The target was a DUF433 domain-containing protein from the FCB group, possibly a single domain of it.

Target sequence: MNATCDHIQFDEQGIPFIAGTKIKVVEIIVEYLAYAWSPEEIHFQHPNLSLGQIHTALAYYWDNQEKMDAEIKNRIEKIDKLNNKHSNLKLNKKFSFEKTS

Starting nanobody, numbered sequentially along the chain: QVQLQESGGGLVQPGGSLRLSCAASGRTYGSLYNSWFRQAPGKEREFVATAFRPGGRAFYADSVQGRFTVSRDNAKNTVYLQMNSLKPEDTAVYYCAISILDSDLRYTEYWGQGTQVTVSS

The two are predicted to dock like this:
């Protein structure tokens, strides 16, 4: 057991999320990987999250990188499966996904 | 609106190499990542590779790790998939996708029409 901050909790599938929110750690990490945002920039984009929550999510990623990378791959694959369900094999359709609040 | 056009597919012998290109036209700023998928006859479409920002993290399916490399050229609005040490099981239609985060913090995903890669002697 680590004696670190309690900002991270896990759902029934073991997916880490920010305590007191519905925001999964992976959602913050994808934006971080895409844009290289600082914690302050992440806070600006997500004003409902404290800097403590944000730093903990980033630290969690680096301490659990293999597991988190697998989750990111799974998320990307889920988007593909949603596209298959909403369209046939014509792949030039624009898709909009539901909000993941 | 973004349109994607894949190219570079073709027939190649086992052990050979191909470089696929995915050219984007239209608005591409706000891109989260670019992905490649493939679909072989009679099989479900499967993940191949994803590139985040240039010089950043890239992810690969286990079956292509070490053989394929994804990269981006922002000046040309083009994503590449370098495929080395090709095997017959790599035969598939390869699709490029781009995920863009819009101003409402929602994903919009755009797909190309696909390019055929055939690995056969």
């Amino acid at each position: 057991m680590n004696a670190t901050c309690d900002h991270i909790q896990f759902d029934e599938q073991g997916i880490p999320f920010i305590a007191g929110t519905k925001i999964k750690v992976v959602e913050i990490i994808v934006e971080y990987l895409a844009y290289a945002w600082s914690p302050e920039e992440i806070h600006f984009q997500h004003p409902n999250l404290s800097l403590g929550q944000i730093h903990t999510a980033l630290a969690y990623y680096w301490d659990n990188q293999e597991k988190m990378d697998a989750e990111i791959k799974n998320r990307i694959e889920k988007i593909d499966k949603l596209n298959n369900k909403h369209s046939n094999l014509k792949l030039n359709k624009k898709f909009s996904f539901e909000k993941t609040s | 609106q973004v349109q994607l056009q894949e190219s570079g597919g073709g027939l190649v012998q086992p052990g050979g190499s191909l470089r696929l290109s995915c050219a984007a036209s239209g608005r591409t700023y706000g891109s989260l990542y670019n992905s490649w998928f493939r679909q072989a006859p009679g099989k479900e479409r499967e993940f191949v590779a994803t590139a985040f920002r240039p010089g950043g993290r890239a992810f690969y399916a286990d079956s292509v790790q070490g053989r394929f490399t994804v990269s981006r050229d922002n000046a040309k609005n083009t994503v590449y998939l370098q495929m080395n040490s090709l095997k017959p099981e790599d035969t598939a239609v390869y699709y490029c996708a781009i995920s863009i985060l819009d101003s409402d913090l929602r994903y919009t995903e755009y797909w190309g029409q696909g390019t055929q890669v055939t690995v056969s002697s």

All structures and outcomes below are computed predictions, not laboratory measurements.

## Variant 1

Arg106Glu, in CDR3, was predicted to be harmless. Arginine had only grazed target Ser96 and Phe97, and glutamate remained just as peripheral, near Lys94, Phe95 and Ser96. New contacts elsewhere, including a salt bridge from binder Asp102 to target Lys94, brought no net gain, and the parent was retained.

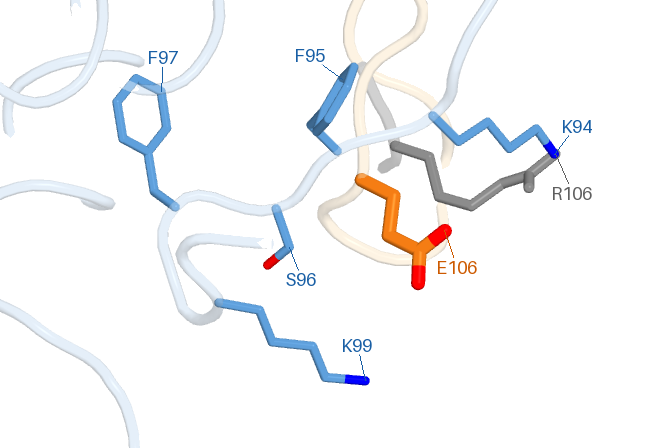
Arg106Glu with target Lys94, Phe95, Ser96 and Phe97, showing the old side chain in gray, the new one in orange and target residues in blue. Here and below, any dashes link polar atoms that lie close in one sampled model; a bond that most other predictions lack is treated as absent in the text.

## Variant 2

With Arg57Lys, in CDR2, predicted affinity increased greatly. Arginine had hydrogen-bonded to target Tyr61 and formed a salt bridge with Asp69. Lysine gave up the hydrogen bond, kept the salt bridge and lay against target Leu33 and Asp69. The pose shifted, bringing binder Phe52 and Phe59 onto target Ile76, which suggests that the smaller cation allowed better hydrophobic packing. This variant became the parent.

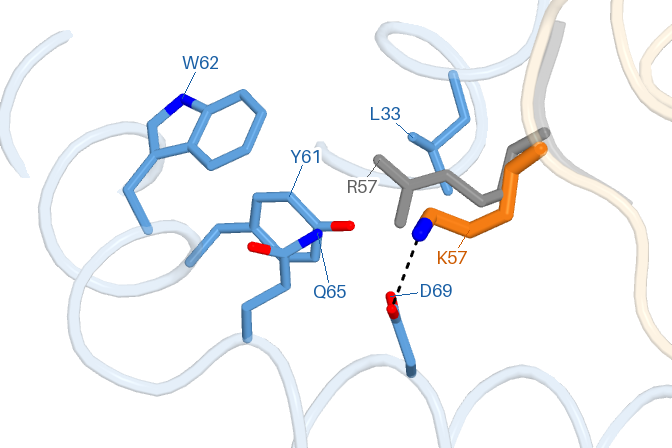
Arg57Lys with target Leu33, Tyr61 and Asp69.

## Variant 3

Leu32Ile + Asp102Phe ranked far worse and was discarded. In the parent, CDR1 Leu32 rested against target Val30, Glu31, Ala34 and Tyr35, while CDR3 Asp102 paired with Lys94. The variant could not be placed reliably on the target. Either the altered branching at 32 or the lost charge at 102 could have been responsible.

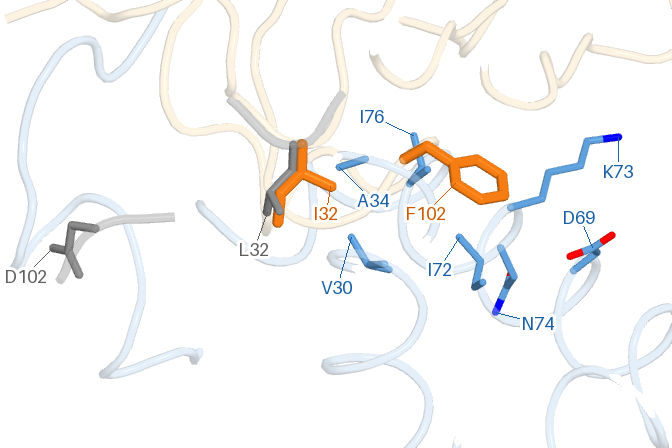
Leu32Ile + Asp102Phe laid onto the parent's pose, with target residues including Val30, Ala34 and Ile76.

## Variant 4

Gly30Asn, in CDR1, left predicted affinity about the same and was not kept. Although the pose shifted, asparagine made the same backbone hydrogen bond to target Tyr35 as glycine, an interaction that needs no particular side chain.

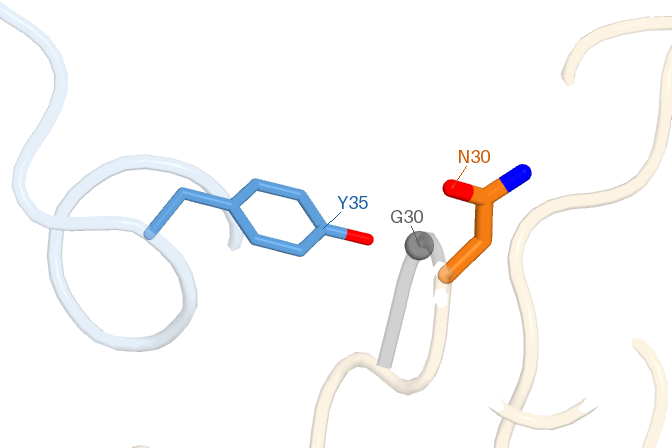
Gly30Asn with target Tyr35.

## Variant 5

Tyr33Glu + Glu109Arg was predicted to be very harmful and was dropped. Binder Tyr33 had covered target Val30 and Ile76, and Glu109 had contacted Ile79 and hydrogen-bonded to Asn83. No dependable binding arrangement emerged for the variant. Placing a carboxylate against hydrophobic residues was a plausible cause, but the charge reversal at 109 may also have contributed.

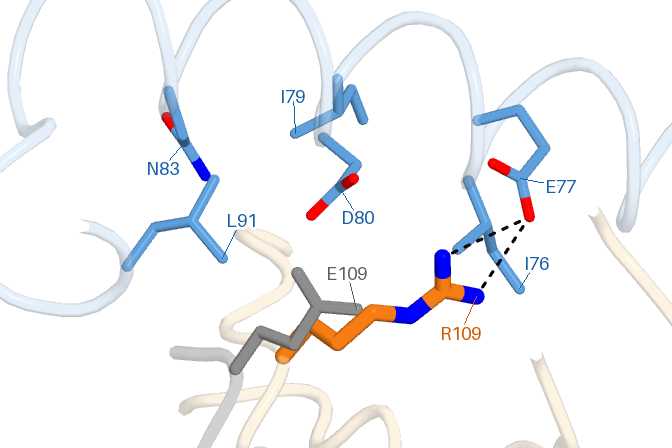
Glu109Arg with target Ile79, Asp80 and Asn83.

## Variant 6

Leu32Trp + Asp102Trp was expected to be a much weaker binder, so the parent stood. Trp32 made no consistent target contact, and Trp102 exchanged the salt bridge to Lys94 for a backbone hydrogen bond to Tyr35. In the shifted pose, binder Tyr33 left target Val30 and Ile76, and Gly30 lost its hydrogen bond. The added bulk may have displaced CDR1, though neither substitution was isolated.

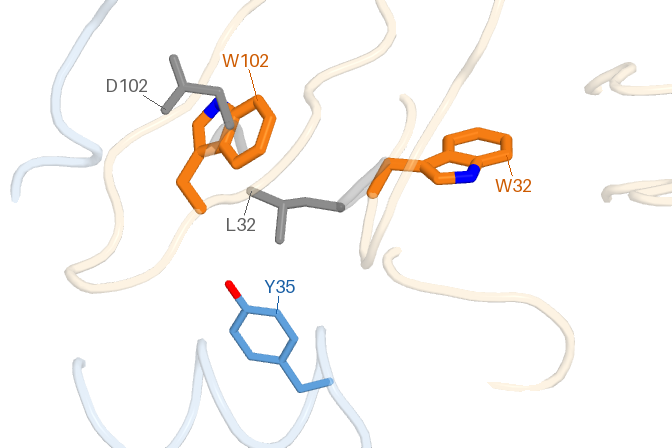
Leu32Trp + Asp102Trp with target Tyr35, the parent laid onto the new pose.

## Variant 7

Leu32Tyr alone ranked far worse and was rejected. Whereas leucine had nestled among target Val30, Glu31, Ala34 and Tyr35, tyrosine only brushed Ala34. The pose moved, and binder Phe59 lost target Ile76. This site on the target helix appeared to require leucine's size and shape, rather than just a large side chain.

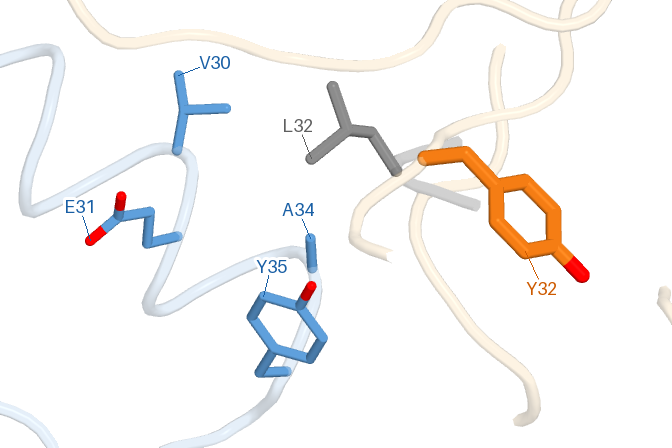
Leu32Tyr with target Val30, Glu31, Ala34 and Tyr35.

## Variant 8

Ser31Ala, in CDR1, was predicted to be harmless but was not adopted. Serine's backbone hydrogen bond to target Tyr35 gave way to marginal contact with Ala34 and Tyr35 as the pose shifted. That bond therefore seemed dispensable.

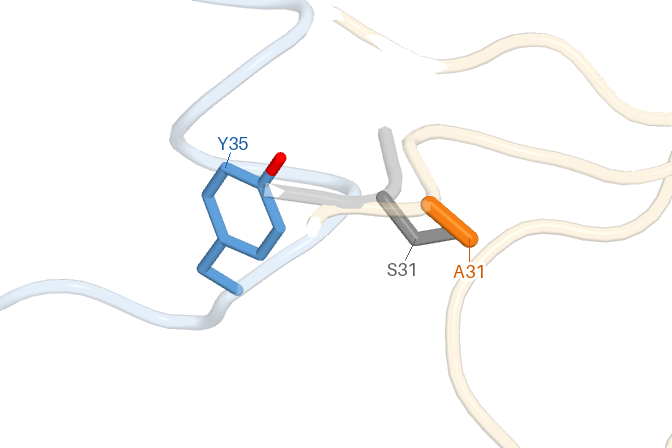
Ser31Ala with target Tyr35.

## Variant 9

Predicted affinity decreased sharply with Phe52Ile, in CDR2, and the parent was kept. Phenylalanine had spanned target Leu33, Ala34 and Ile76, whereas the isoleucine variant had no well-defined pose. Hydrophobicity alone seemed insufficient, perhaps because the shorter, branched side chain could not bridge the two target helices.

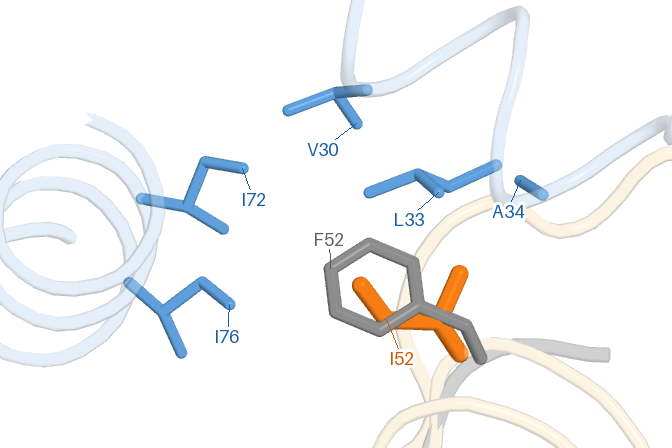
Phe52Ile with target Leu33, Ala34 and Ile76.

## Variant 10

Ser31Arg + Tyr33Phe was predicted to bind more tightly and became the parent. Arg31 preserved the backbone hydrogen bond to target Tyr35. Phe33 stayed on target Val30 and Ile76 and, in a shifted pose, also reached Ile79. Removing the hydroxyl may have suited this nonpolar surface, but the gain could not be assigned to either substitution.

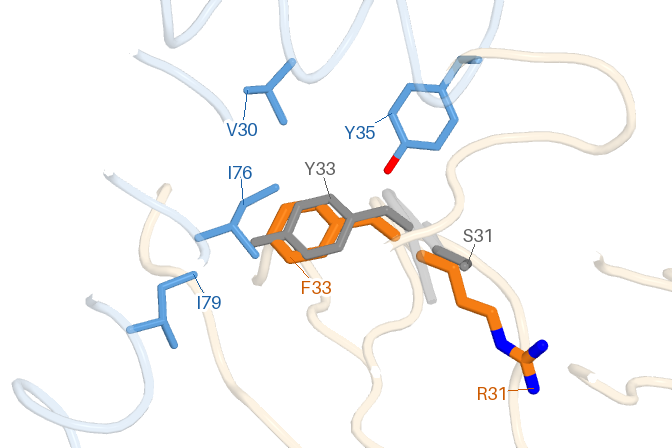
Ser31Arg + Tyr33Phe with target Val30, Tyr35, Ile76 and Ile79.

## Variant 11

Leu32Trp + Thr108Leu was predicted to bind far more weakly and was set aside. Trp32 retained only a glancing contact with target Tyr35, and CDR3 residue 108 moved from Lys94 to the fringe of Asn83. The pose changed, and binder Gly30 lost its hydrogen bond. The result resembled the earlier aromatic replacements of Leu32, although Leu108 may have shared responsibility.

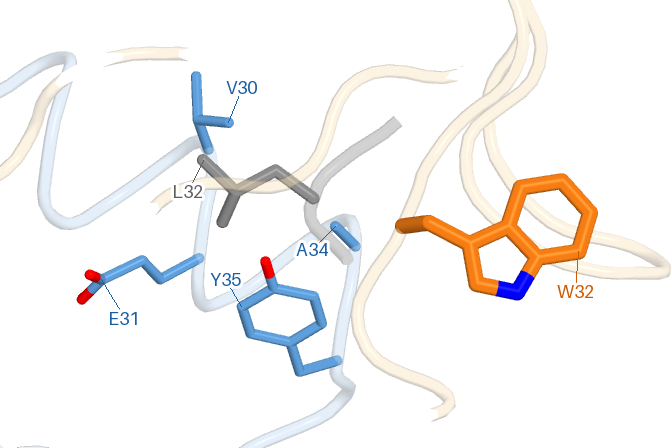
Leu32Trp with target Val30, Glu31, Ala34 and Tyr35.

## Variant 12

Leu101Lys + Glu109Thr, both in CDR3, was predicted to be helpful and became the parent. Leucine had simply lain against target Glu31, whereas lysine formed a salt bridge with it. Thr109 gave up glutamate's hydrogen bond to target Asn83 and only skimmed Ile79 and Leu89. Binder Leu105 also gained packing against target Ile23 and Glu27. Charge complementarity at Glu31 was a likely explanation, though Lys101 was not tested alone.

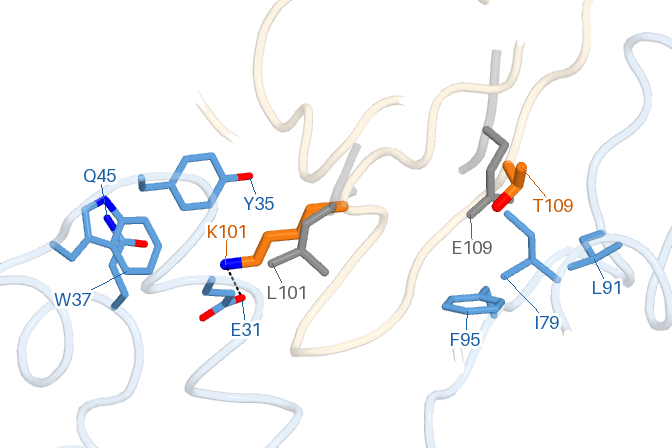
Leu101Lys + Glu109Thr with target residues including Glu31, Tyr35 and Ile79.

## Variant 13

Arg106Ser ranked about the same, leaving the parent in place. Arginine had leaned on target Lys94, and serine made no lasting contact. As with the earlier glutamate, the result suggested that this side chain contributed little.

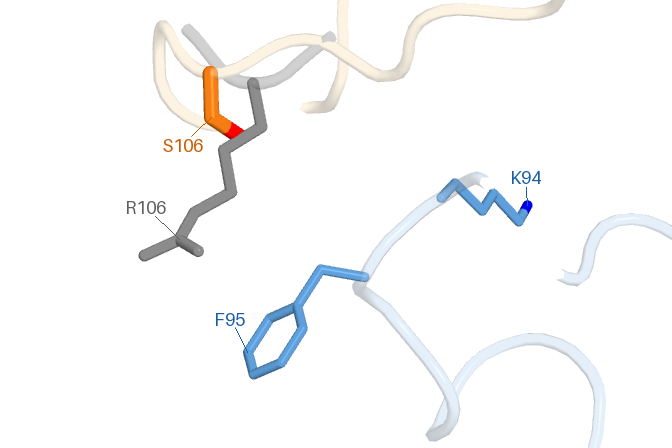
Arg106Ser with target Lys94 and Phe95.

## Variant 14

Gly30Asn, now in the newer parent, was again predicted to be harmless and was not kept. Its backbone hydrogen bond to target Tyr35 persisted, while that of binder Arg31 disappeared. A new salt bridge between framework Glu44 and target Lys81 gave no net benefit.

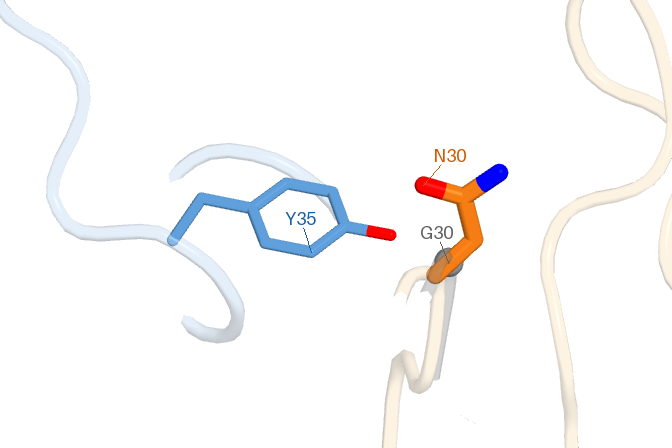
Gly30Asn with target Tyr35.

## Variant 15

Ser99Leu + Arg106Ser, in CDR3, left predicted affinity essentially unchanged and was not carried forward. Ser99 had scarcely reached target Ile79, whereas leucine packed against Phe95; Ser106 only grazed Lys94. Binder Leu105 lost its contacts with target Ile23, Glu27 and His46, so one patch of packing may have been traded for another.

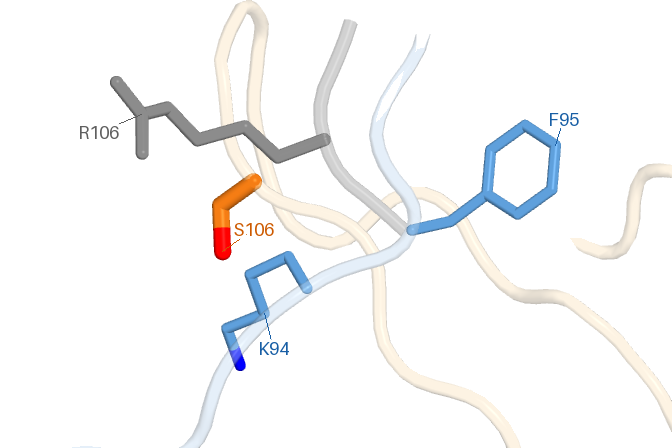
Arg106Ser with target Lys94 and Phe95.

## Variant 16

Phe33Met + Phe59His was expected to be a weaker binder and was rejected. Met33 kept target Ile76 but lost Val30. His59, in CDR2, kept Asp69, Ile72 and Lys73 but lost Ile76, as did binder Phe52. A flexible chain and a smaller, polar ring probably covered this hydrophobic surface less well, although their effects were not separated.

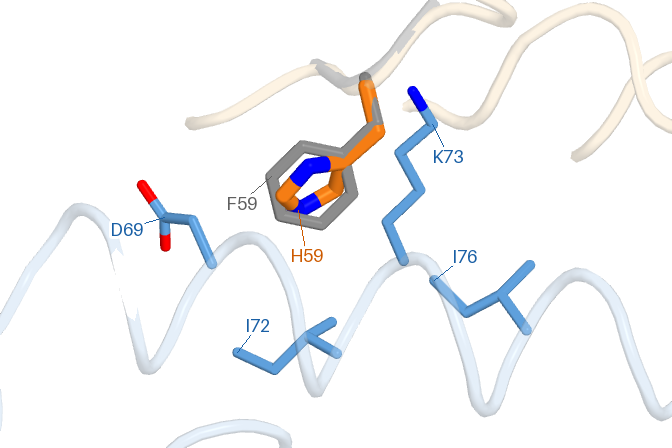
Phe59His with target Asp69, Ile72, Lys73 and Ile76.

## Final design and target preferences

Variant 12 was the best overall, carrying Ser31Arg + Tyr33Phe + Arg57Lys + Leu101Lys + Glu109Thr. It ranked far better than the starting nanobody and had a confidently predicted interface.

Final sequence: QVQLQESGGGLVQPGGSLRLSCAASGRTYGRLFNSWFRQAPGKEREFVATAFRPGGKAFYADSVQGRFTVSRDNAKNTVYLQMNSLKPEDTAVYYCAISIKDSDLRYTTYWGQGTQVTVSS

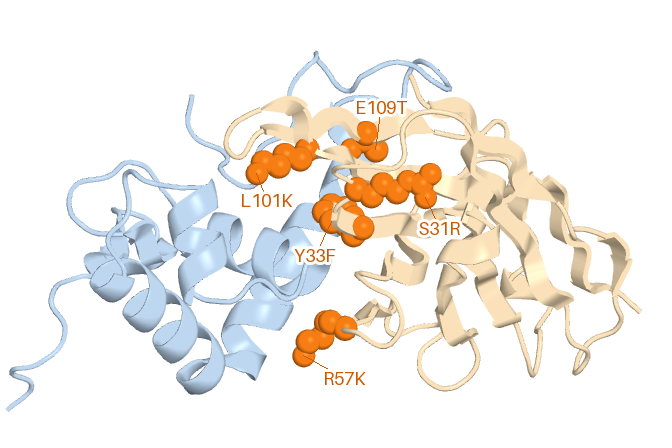
The final complex, with the target in pale blue, the binder in pale orange and side chains that differ from the start as orange spheres.

The predictions favored close hydrophobic coverage of two target helices, one bearing Val30, Leu33 and Ala34 and the other Ile72, Ile76 and Ile79. Binder Leu32 and Phe52 had the clearest support, since single substitutions at each were predicted to be very harmful. Phenylalanines at 33 and 59 were favored on evidence from paired substitutions. Framework Phe37, Phe47 and Trp111 extended the contact but were never varied.

Around this core, the predictions favored lysine over arginine at binder position 57, facing target Asp69, and less certainly lysine at 101, facing Glu31. Binder positions 30 and 31, which met target Tyr35 through their backbones, tolerated the side chains tried, as did the peripheral position 106. The predictions argued against aromatic bulk at binder position 32 and isoleucine at 52, and more tentatively against charged or polar groups over target Val30 and Ile76.